The target was a tail assembly chaperone from Hyphomicrobiales, possibly just one domain of it.

Target sequence: MEQIPDEPEPLPGAELYLSAFHDLSGDRQYGAMGGAGPIPWLALDRWAGRAGLDGDDFDRLVRMVRAVDAEWLADQAERAEAERQRQKRD

Starting antibody Fv, numbered sequentially along each chain: VH: EVQLVESGGGLVQPGGSLRLSCAASGFFLSLYRMHWVRQAPGKGLEWVASIVLFRGRISYADSVKGRFTISADTSKNTAYLQMNSLRAEDTAVYYCARLFAEEDGGIILRGLDYWGQGTLVTVSS VL: DIQMTQSPSSLSASVGDRVTITCRASQSVSNNVAWYQQKPGSAPSLLIYSASNLQSGVPSRFSGSRSGTDFTLTISSLQPEDFATYYCQQTYSIAPLTFGQGTKVEIK

Computed backbone of the complex, before any changes:
Amino acid sequence: MEQIPDEPEPLPGAELYLSAFHDLSGDRQYGAMGGAGPIPWLALDRWAGRAGLDGDDFDRLVRMVRAVDAEWLADQAERAEAERQRQKRD
Amino acid sequence: EVQLVESGGGLVQPGGSLRLSCAASGFFLSLYRMHWVRQAPGKGLEWVASIVLFRGRISYADSVKGRFTISADTSKNTAYLQMNSLRAEDTAVYYCARLFAEEDGGIILRGLDYWGQGTLVTVSS
Amino acid sequence: DIQMTQSPSSLSASVGDRVTITCRASQSVSNNVAWYQQKPGSAPSLLIYSASNLQSGVPSRFSGSRSGTDFTLTISSLQPEDFATYYCQQTYSIAPLTFGQGTKVEIK
Repeated sequence: MEQIPDEPEPLPGAELYLSAFHDLSGDRQYGAMGGAGPIPWLALDRWAGRAGLDGDDFDRLVRMVRAVDAEWLADQAERAEAERQRQKRD
Repeated sequence: EVQLVESGGGLVQPGGSLRLSCAASGFFLSLYRMHWVRQAPGKGLEWVASIVLFRGRISYADSVKGRFTISADTSKNTAYLQMNSLRAEDTAVYYCARLFAEEDGGIILRGLDYWGQGTLVTVSS
Repeated sequence: DIQMTQSPSSLSASVGDRVTITCRASQSVSNNVAWYQQKPGSAPSLLIYSASNLQSGVPSRFSGSRSGTDFTLTISSLQPEDFATYYCQQTYSIAPLTFGQGTKVEIK
């Protein structure tokens, strides 16, 4: 029986998920008005496949990257709102 | 299991300093927006400060700007609130809380879904 | 800053009563309102987010709704464990986060 190679040891902190987030940020779609959309699920699935993540590890990747992505999207909306308020005060 | 545990509260004289800690477990603190929210005895909830580590973004309530400093140590998964030049009106229970964000159909859903038990800071002569 | 005006400041009710608490935002916040329950000596806990979404583990007797800038928390049949203080919070602007002043629900 062949020995299965050890899986890559997961990063002890959040670095794996932030790395995935940064790699995948280029795959997001933008609306006609330039508003950012979420990282597509297919991009997450492909990234996970190349990283050798499946089962519970894949589920965790999706949850963590989506959490980071949702905060990024919220922050982008806040920055856009702050800029609108500044312009109204001109 | 997600948990937040505050510590470092106590009795201090006006003008004094304290450092509060918020130890997080069950999630990576660096992936979430974290807040300090305080509650004076018998009063309502007041936001104090927030930090989003992966965006490098920190914000303070006007009432604490220049006196309080929020920070975090990702290796310990712990957030901190350094409180200087304390005043009587800073007397409160201090909570740390996690603000979740979830994208759903172009809408961002948010709420403070986990809170610590709070740590009491009393500023008294 | 977005102000959240919560009413009433307190109310008395009996077990089984329908309780309604309202909160008005000083500007449009879309559905970005959360509701919290706080029992004496404890931290707040999340009940409702995004105006009407029930947090996991919260009993179905709690519900939230929106009409313009007016937001409502309803407890359809008050239980003994529901005697607490309730806070609304806008989540549209998160620096500052602003809370309503609270509604204390007391036993009649």

All structures here were modelled, and each effect on binding was predicted from those models, not measured.

Changing light-chain alanine 95 to serine was predicted to be tolerated, with little difference from the starting design. Ala95, in CDR-L3, had no consistent contact with the target, and the serine only grazed target Glu78. The starting design remained the parent.

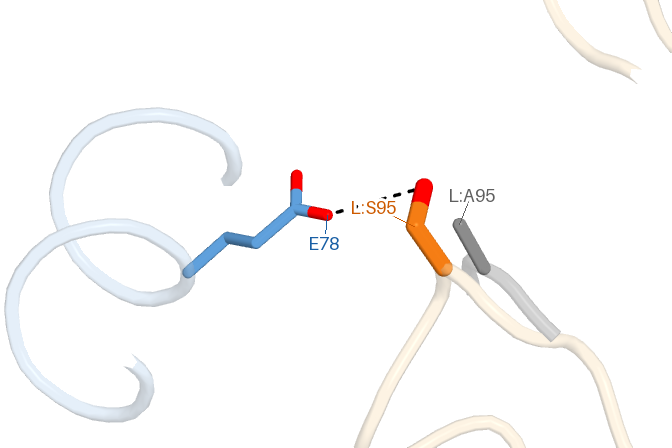
Light-chain alanine 95 (gray) to serine (orange), with target Glu78 (blue). Here and below, any dashes link polar atoms that lie close in one sampled model; the description keeps to bonds found in a majority of the models.

The heavy-chain phenylalanine 28 to leucine mutant underperformed in silico. In CDR-H1, Phe28 lay against target Gly13, Ala14 and Tyr17, where a loop runs into a helix. The mutant could not be placed reliably, so its contacts were unknown. A flat ring may cover this patch better than a branched side chain.

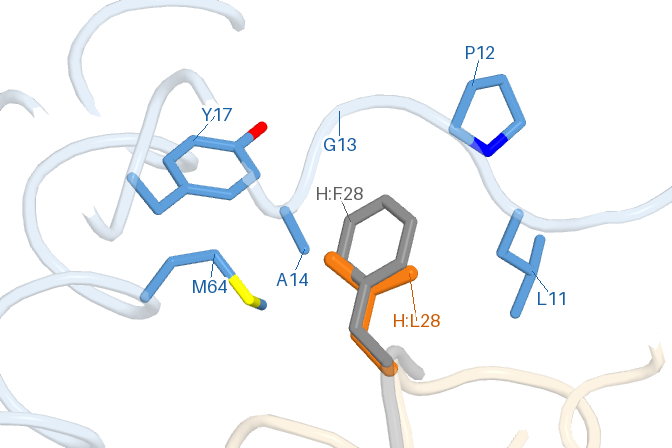
Heavy-chain phenylalanine 28 to leucine, with target Gly13, Ala14, Tyr17 and their neighbors.

With heavy-chain arginine 33 changed to serine, computed binding fell sharply. This CDR-H1 arginine had formed salt bridges with target Glu71, Asp75 and Glu78, an acidic stripe along one helix. Serine has neither the charge nor the reach to replace it, which probably explained why no dependable complex emerged.

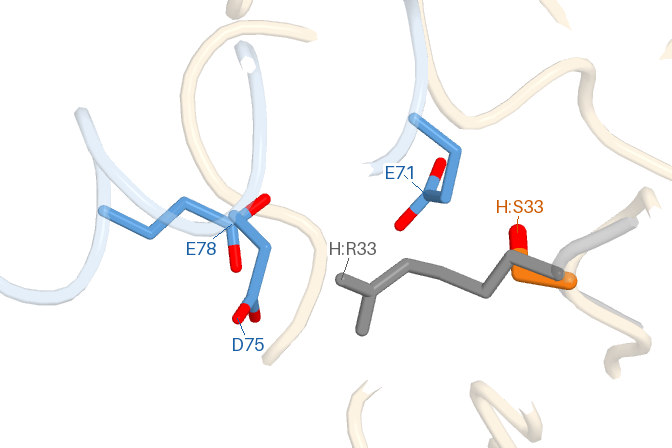
Heavy-chain arginine 33 to serine, overlaid on the parent's pose, with target Glu71, Asp75 and Glu78.

Heavy-chain arginine 110 to asparagine was predicted to be severely damaging. From CDR-H3, Arg110 had paired with target Glu71 and Glu78, and the mutant's binding mode was uncertain. A short, neutral amide seemed a poor substitute for positive charge beside that stripe.

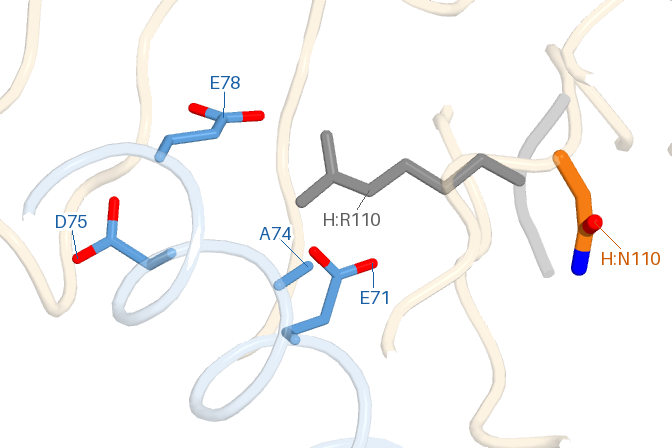
Heavy-chain arginine 110 to asparagine, with target Glu71, Ala74, Asp75 and Glu78.

The heavy-chain phenylalanine 28 to threonine mutant underperformed by a wide margin in silico, and its position on the target was unresolved. Threonine is smaller and more polar than leucine, so the steeper loss suggested that target Gly13, Ala14 and Tyr17 needed a broad hydrophobic partner.

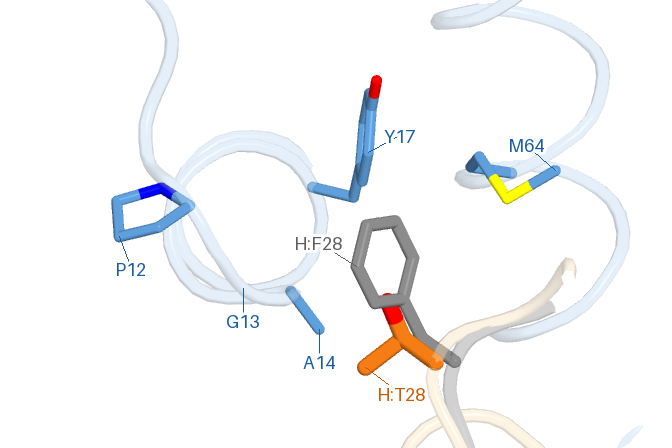
Heavy-chain phenylalanine 28 to threonine, overlaid on the parent's pose, with target Gly13, Ala14, Tyr17 and nearby residues.

When light-chain proline 96 became arginine, computed binding went up, and this mutant became the parent. Neither side chain kept a steady contact with the target, but the interface shifted elsewhere. Heavy-chain Arg57 came to rest against target Arg79, and heavy-chain Glu103 moved from target Pro38 to Arg66, close to the like-charged Asp69. Heavy-chain Arg33 lost its salt bridge to target Glu78, and heavy-chain Ile108 left target Leu73. These changes did not clearly explain the gain. Removing proline may have let CDR-L3 settle differently, or the added charge may have suited the acidic helix from a distance.

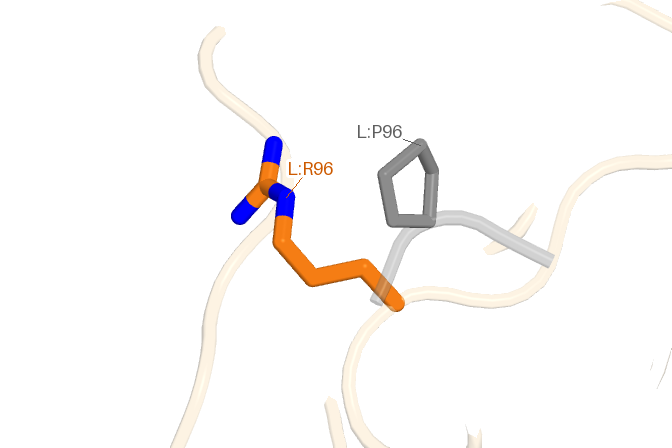
Light-chain proline 96 to arginine, with no target residue close enough to draw.

Light-chain alanine 95 to arginine was predicted to be damaging. In the new parent, the backbone of Ala95 hydrogen-bonded to target Glu78. Arginine made a salt bridge with target Asp75 and lay against Glu78 and Arg79, but the backbone bond disappeared and its charge sat close to that of Arg79. Those costs apparently outweighed the new ion pair.

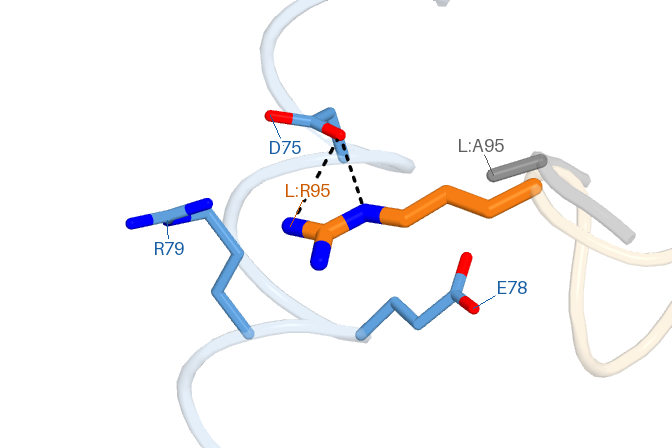
Light-chain alanine 95 to arginine, with target Asp75, Glu78 and Arg79.

Computed binding dropped steeply for heavy-chain tyrosine 32 to serine. The CDR-H1 tyrosine had rested on target Ala67, whereas serine made no lasting contact. Heavy-chain Arg33 also lost its salt bridge to target Asp75, and both it and heavy-chain Val52 stopped packing against target Glu71. New contacts from heavy-chain Arg57 to target Asp75 and from the heavy-chain Ala101 backbone to target Glu71 did not compensate. The ring may therefore have braced its neighbors as well as covering Ala67.

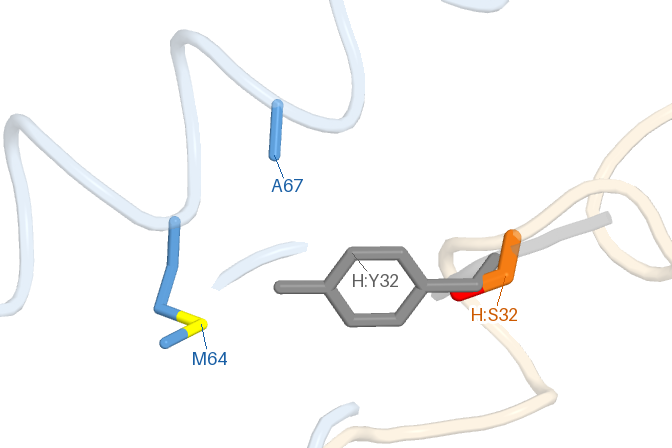
Heavy-chain tyrosine 32 to serine, with target Met64 and Ala67.

The heavy-chain leucine 31 to valine mutant underperformed the parent in silico. Leu31 reached from CDR-H1 into a hydrophobic patch formed by target Ala14, Tyr17, Leu18, Met64 and Val68. Valine touched only Val68 and was probably too short to fill the site.

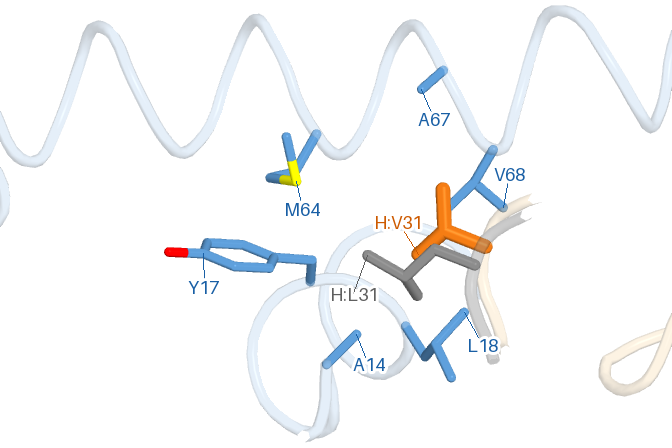
Heavy-chain leucine 31 to valine, with target Ala14, Tyr17, Leu18, Met64, Ala67 and Val68.

Light-chain alanine 95 to serine, now alongside light-chain Arg96, was predicted to be advantageous and was carried forward. Serine kept the backbone hydrogen bond to target Glu78 and added one through its hydroxyl, although heavy-chain Glu103 lost touch with target Arg66 and light-chain Ile94 with target Asp75. The same edit had made little difference in the starting design. Arg96 had presumably positioned the loop so that a short hydrogen-bond donor could reach the carboxylate.

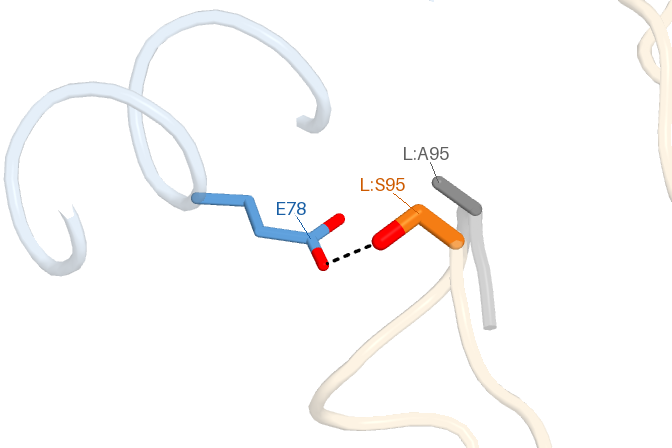
Light-chain alanine 95 to serine in the Arg96 parent, with target Glu78.

Replacing heavy-chain arginine 33 with lysine sent computed binding far down. In this parent, Arg33 lay along target Glu71 and formed salt bridges with Glu71 and Asp75. Lysine preserved the charge, yet the modelled complex was unreliable. The site seemed to need arginine's broad guanidinium group, which can span neighboring carboxylates.

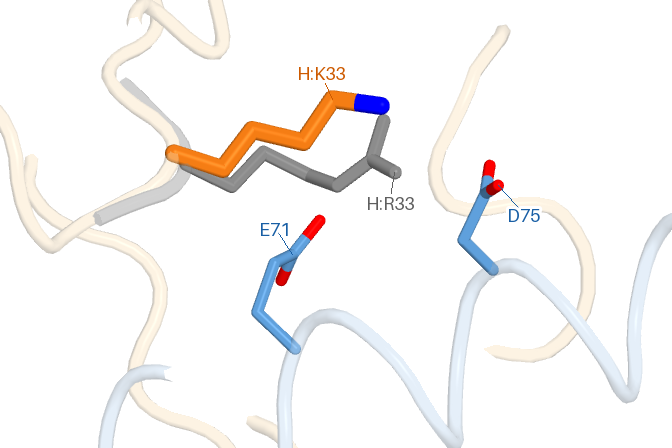
Heavy-chain arginine 33 to lysine, with target Glu71 and Asp75.

Light-chain serine 93 to alanine was predicted to be tolerated, with no clear change, and the parent was kept. The CDR-L3 serine had hydrogen-bonded to target Glu78, which alanine merely brushed. That bond looked dispensable, perhaps because light-chain Ile94 and Ser95 also held Glu78.

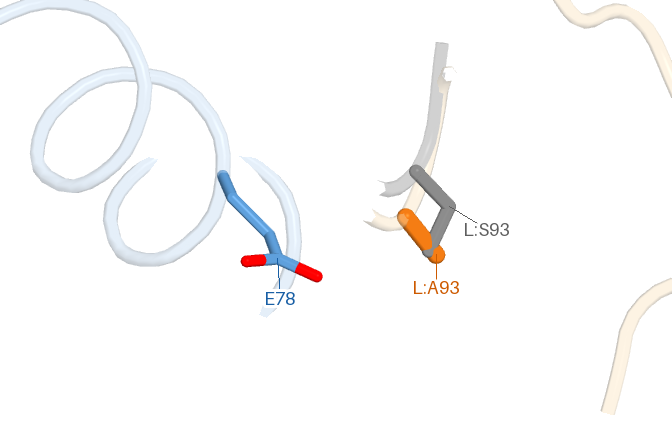
Light-chain serine 93 to alanine, with target Glu78.

For light-chain isoleucine 94 to leucine, computed binding went down. Both residues sat against target Ala74 and made a backbone hydrogen bond to Glu78, so the contacts did not explain the loss. Isoleucine's branching near the backbone may have helped shape CDR-L3.

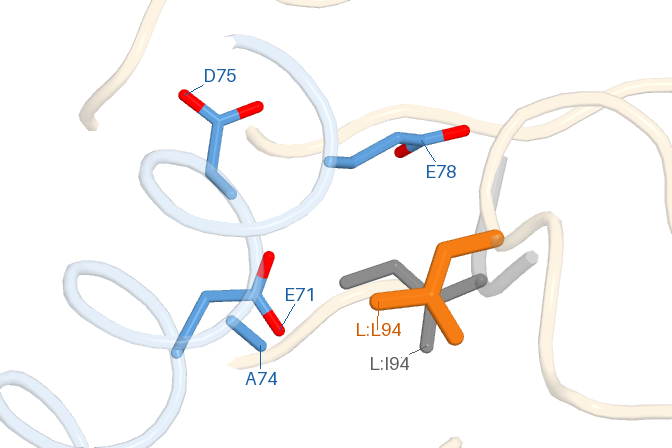
Light-chain isoleucine 94 to leucine, with target Glu71, Ala74, Asp75 and Glu78.

The heavy-chain glycine 111 to arginine mutant outperformed the parent in silico and replaced it. This CDR-H3 position had no stable target contact before or after. Elsewhere, heavy-chain Phe54 gained target Phe21, heavy-chain Ile108 regained target Leu73, and light-chain Ile94 regained target Asp75, while heavy-chain Ile107 withdrew from target Ala70 and Leu73. The benefit was probably indirect, through a less flexible loop or more positive charge facing an acidic target.

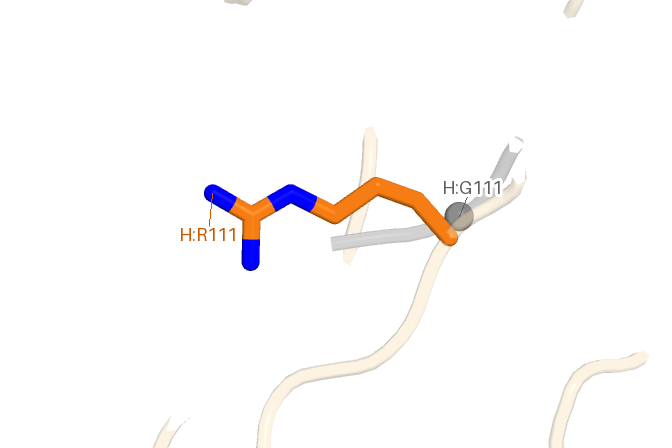
Heavy-chain glycine 111 to arginine, with no target residue near enough to show.

Heavy-chain arginine 33 to proline was predicted to be highly damaging, and the mutant had no well-defined placement. Proline could not supply the salt bridges to target Glu71 and Asp75, and may also have distorted the backbone. Together with serine and lysine, it pointed to a specific need for arginine.

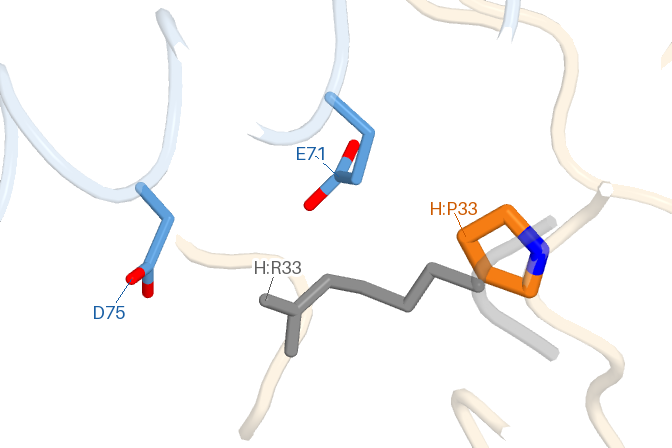
Heavy-chain arginine 33 to proline, with target Glu71 and Asp75.

With light-chain serine 95 changed to tryptophan, the design badly underperformed in silico. Tryptophan kept the backbone bond to target Glu78, lay against that residue and hydrogen-bonded to Asp75, but gave up serine's side-chain bond to Glu78. Heavy-chain Arg57 no longer packed against target Asp75 and Arg79, and light-chain Ile94 lost Asp75. As with arginine here, a large side chain seemed to cost more than its new contacts returned.

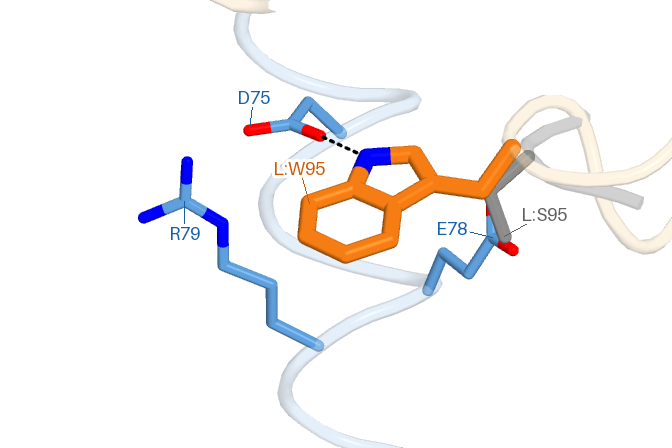
Light-chain serine 95 to tryptophan, with target Asp75, Glu78 and Arg79.

Heavy-chain isoleucine 108 to phenylalanine lowered computed binding substantially. Either residue met target Leu73 from CDR-H3, so the contacts left the drop unexplained. The rigid ring may have fitted poorly against the helix or within its own loop.

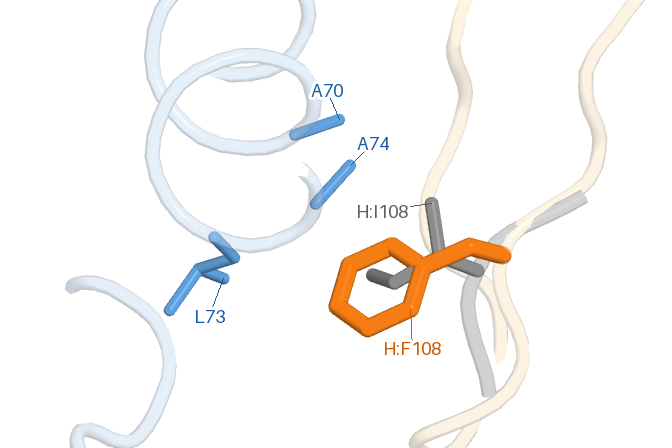
Heavy-chain isoleucine 108 to phenylalanine, with target Ala70, Leu73 and Ala74.

Heavy-chain leucine 31 to phenylalanine was predicted to be damaging. The ring retained leucine's contacts with target Ala14, Tyr17, Leu18, Met64 and Val68. Heavy-chain Phe28, Phe54 and Glu103 gained target Met64, Trp72 and Leu73, respectively, while light-chain Ile94 lost target Asp75. The contacts gave no clear cause, but with valine also worse, leucine appeared to be the best match in size and shape.

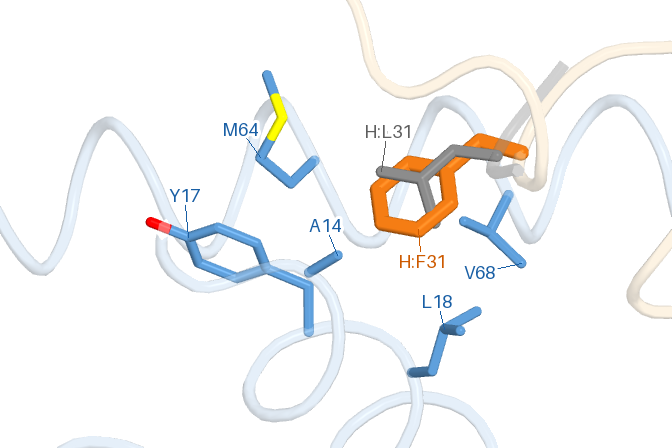
Heavy-chain leucine 31 to phenylalanine, with target Ala14, Tyr17, Leu18, Met64 and Val68.

The best design combined light-chain proline 96 to arginine, light-chain alanine 95 to serine and heavy-chain glycine 111 to arginine. It far outperformed the starting design in silico, and its interface was modelled with confidence.

Final sequence: VH: EVQLVESGGGLVQPGGSLRLSCAASGFFLSLYRMHWVRQAPGKGLEWVASIVLFRGRISYADSVKGRFTISADTSKNTAYLQMNSLRAEDTAVYYCARLFAEEDGGIILRRLDYWGQGTLVTVSS VL: DIQMTQSPSSLSASVGDRVTITCRASQSVSNNVAWYQQKPGSAPSLLIYSASNLQSGVPSRFSGSRSGTDFTLTISSLQPEDFATYYCQQTYSISRLTFGQGTKVEIK

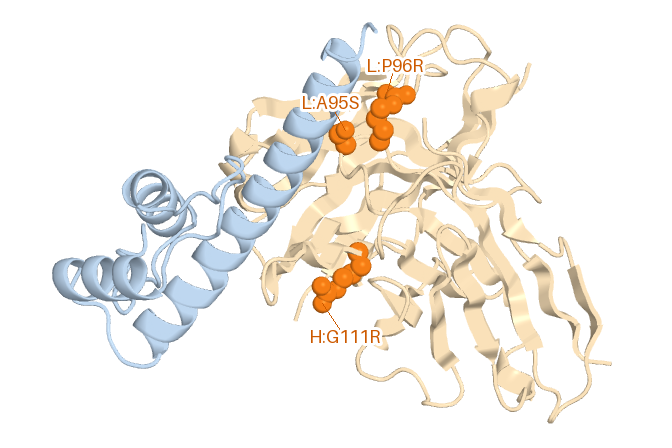
The final complex, with the target in pale blue, the binder in pale orange and the side chains that differ from the start as orange spheres.

The predictions favored a binder that covered the target's hydrophobic patch and complemented its acidic helix. Around target Ala14, Tyr17, Leu18, Met64, Ala67 and Val68, they preferred phenylalanine at heavy-chain 28, leucine at 31 and tyrosine at 32, with the unedited heavy-chain Phe54 covering the adjoining surface. Target Leu73 was better served by isoleucine than phenylalanine at heavy-chain 108.

Target Glu71 and Asp75 called for arginine at heavy-chain 33, with the unedited heavy-chain Arg55 and Arg57 also pairing with Asp75. Heavy-chain Arg110 mattered in the starting design, although its salt bridges were absent from the final model. At target Glu78, the models favored hydrogen bonds from CDR-L3, with isoleucine at light-chain 94 and a small serine at 95, while the hydroxyl at 93 was optional. Arginines at light-chain 96 and heavy-chain 111 helped without steady contact, and serine 95 helped only once Arg96 was present.

The predictions argued against shrinking the CDR-H1 hydrophobic residues, replacing heavy-chain Arg33 even with lysine, placing phenylalanine at heavy-chain 31 or 108, or putting a bulky residue at light-chain 95, even one that gained a salt bridge.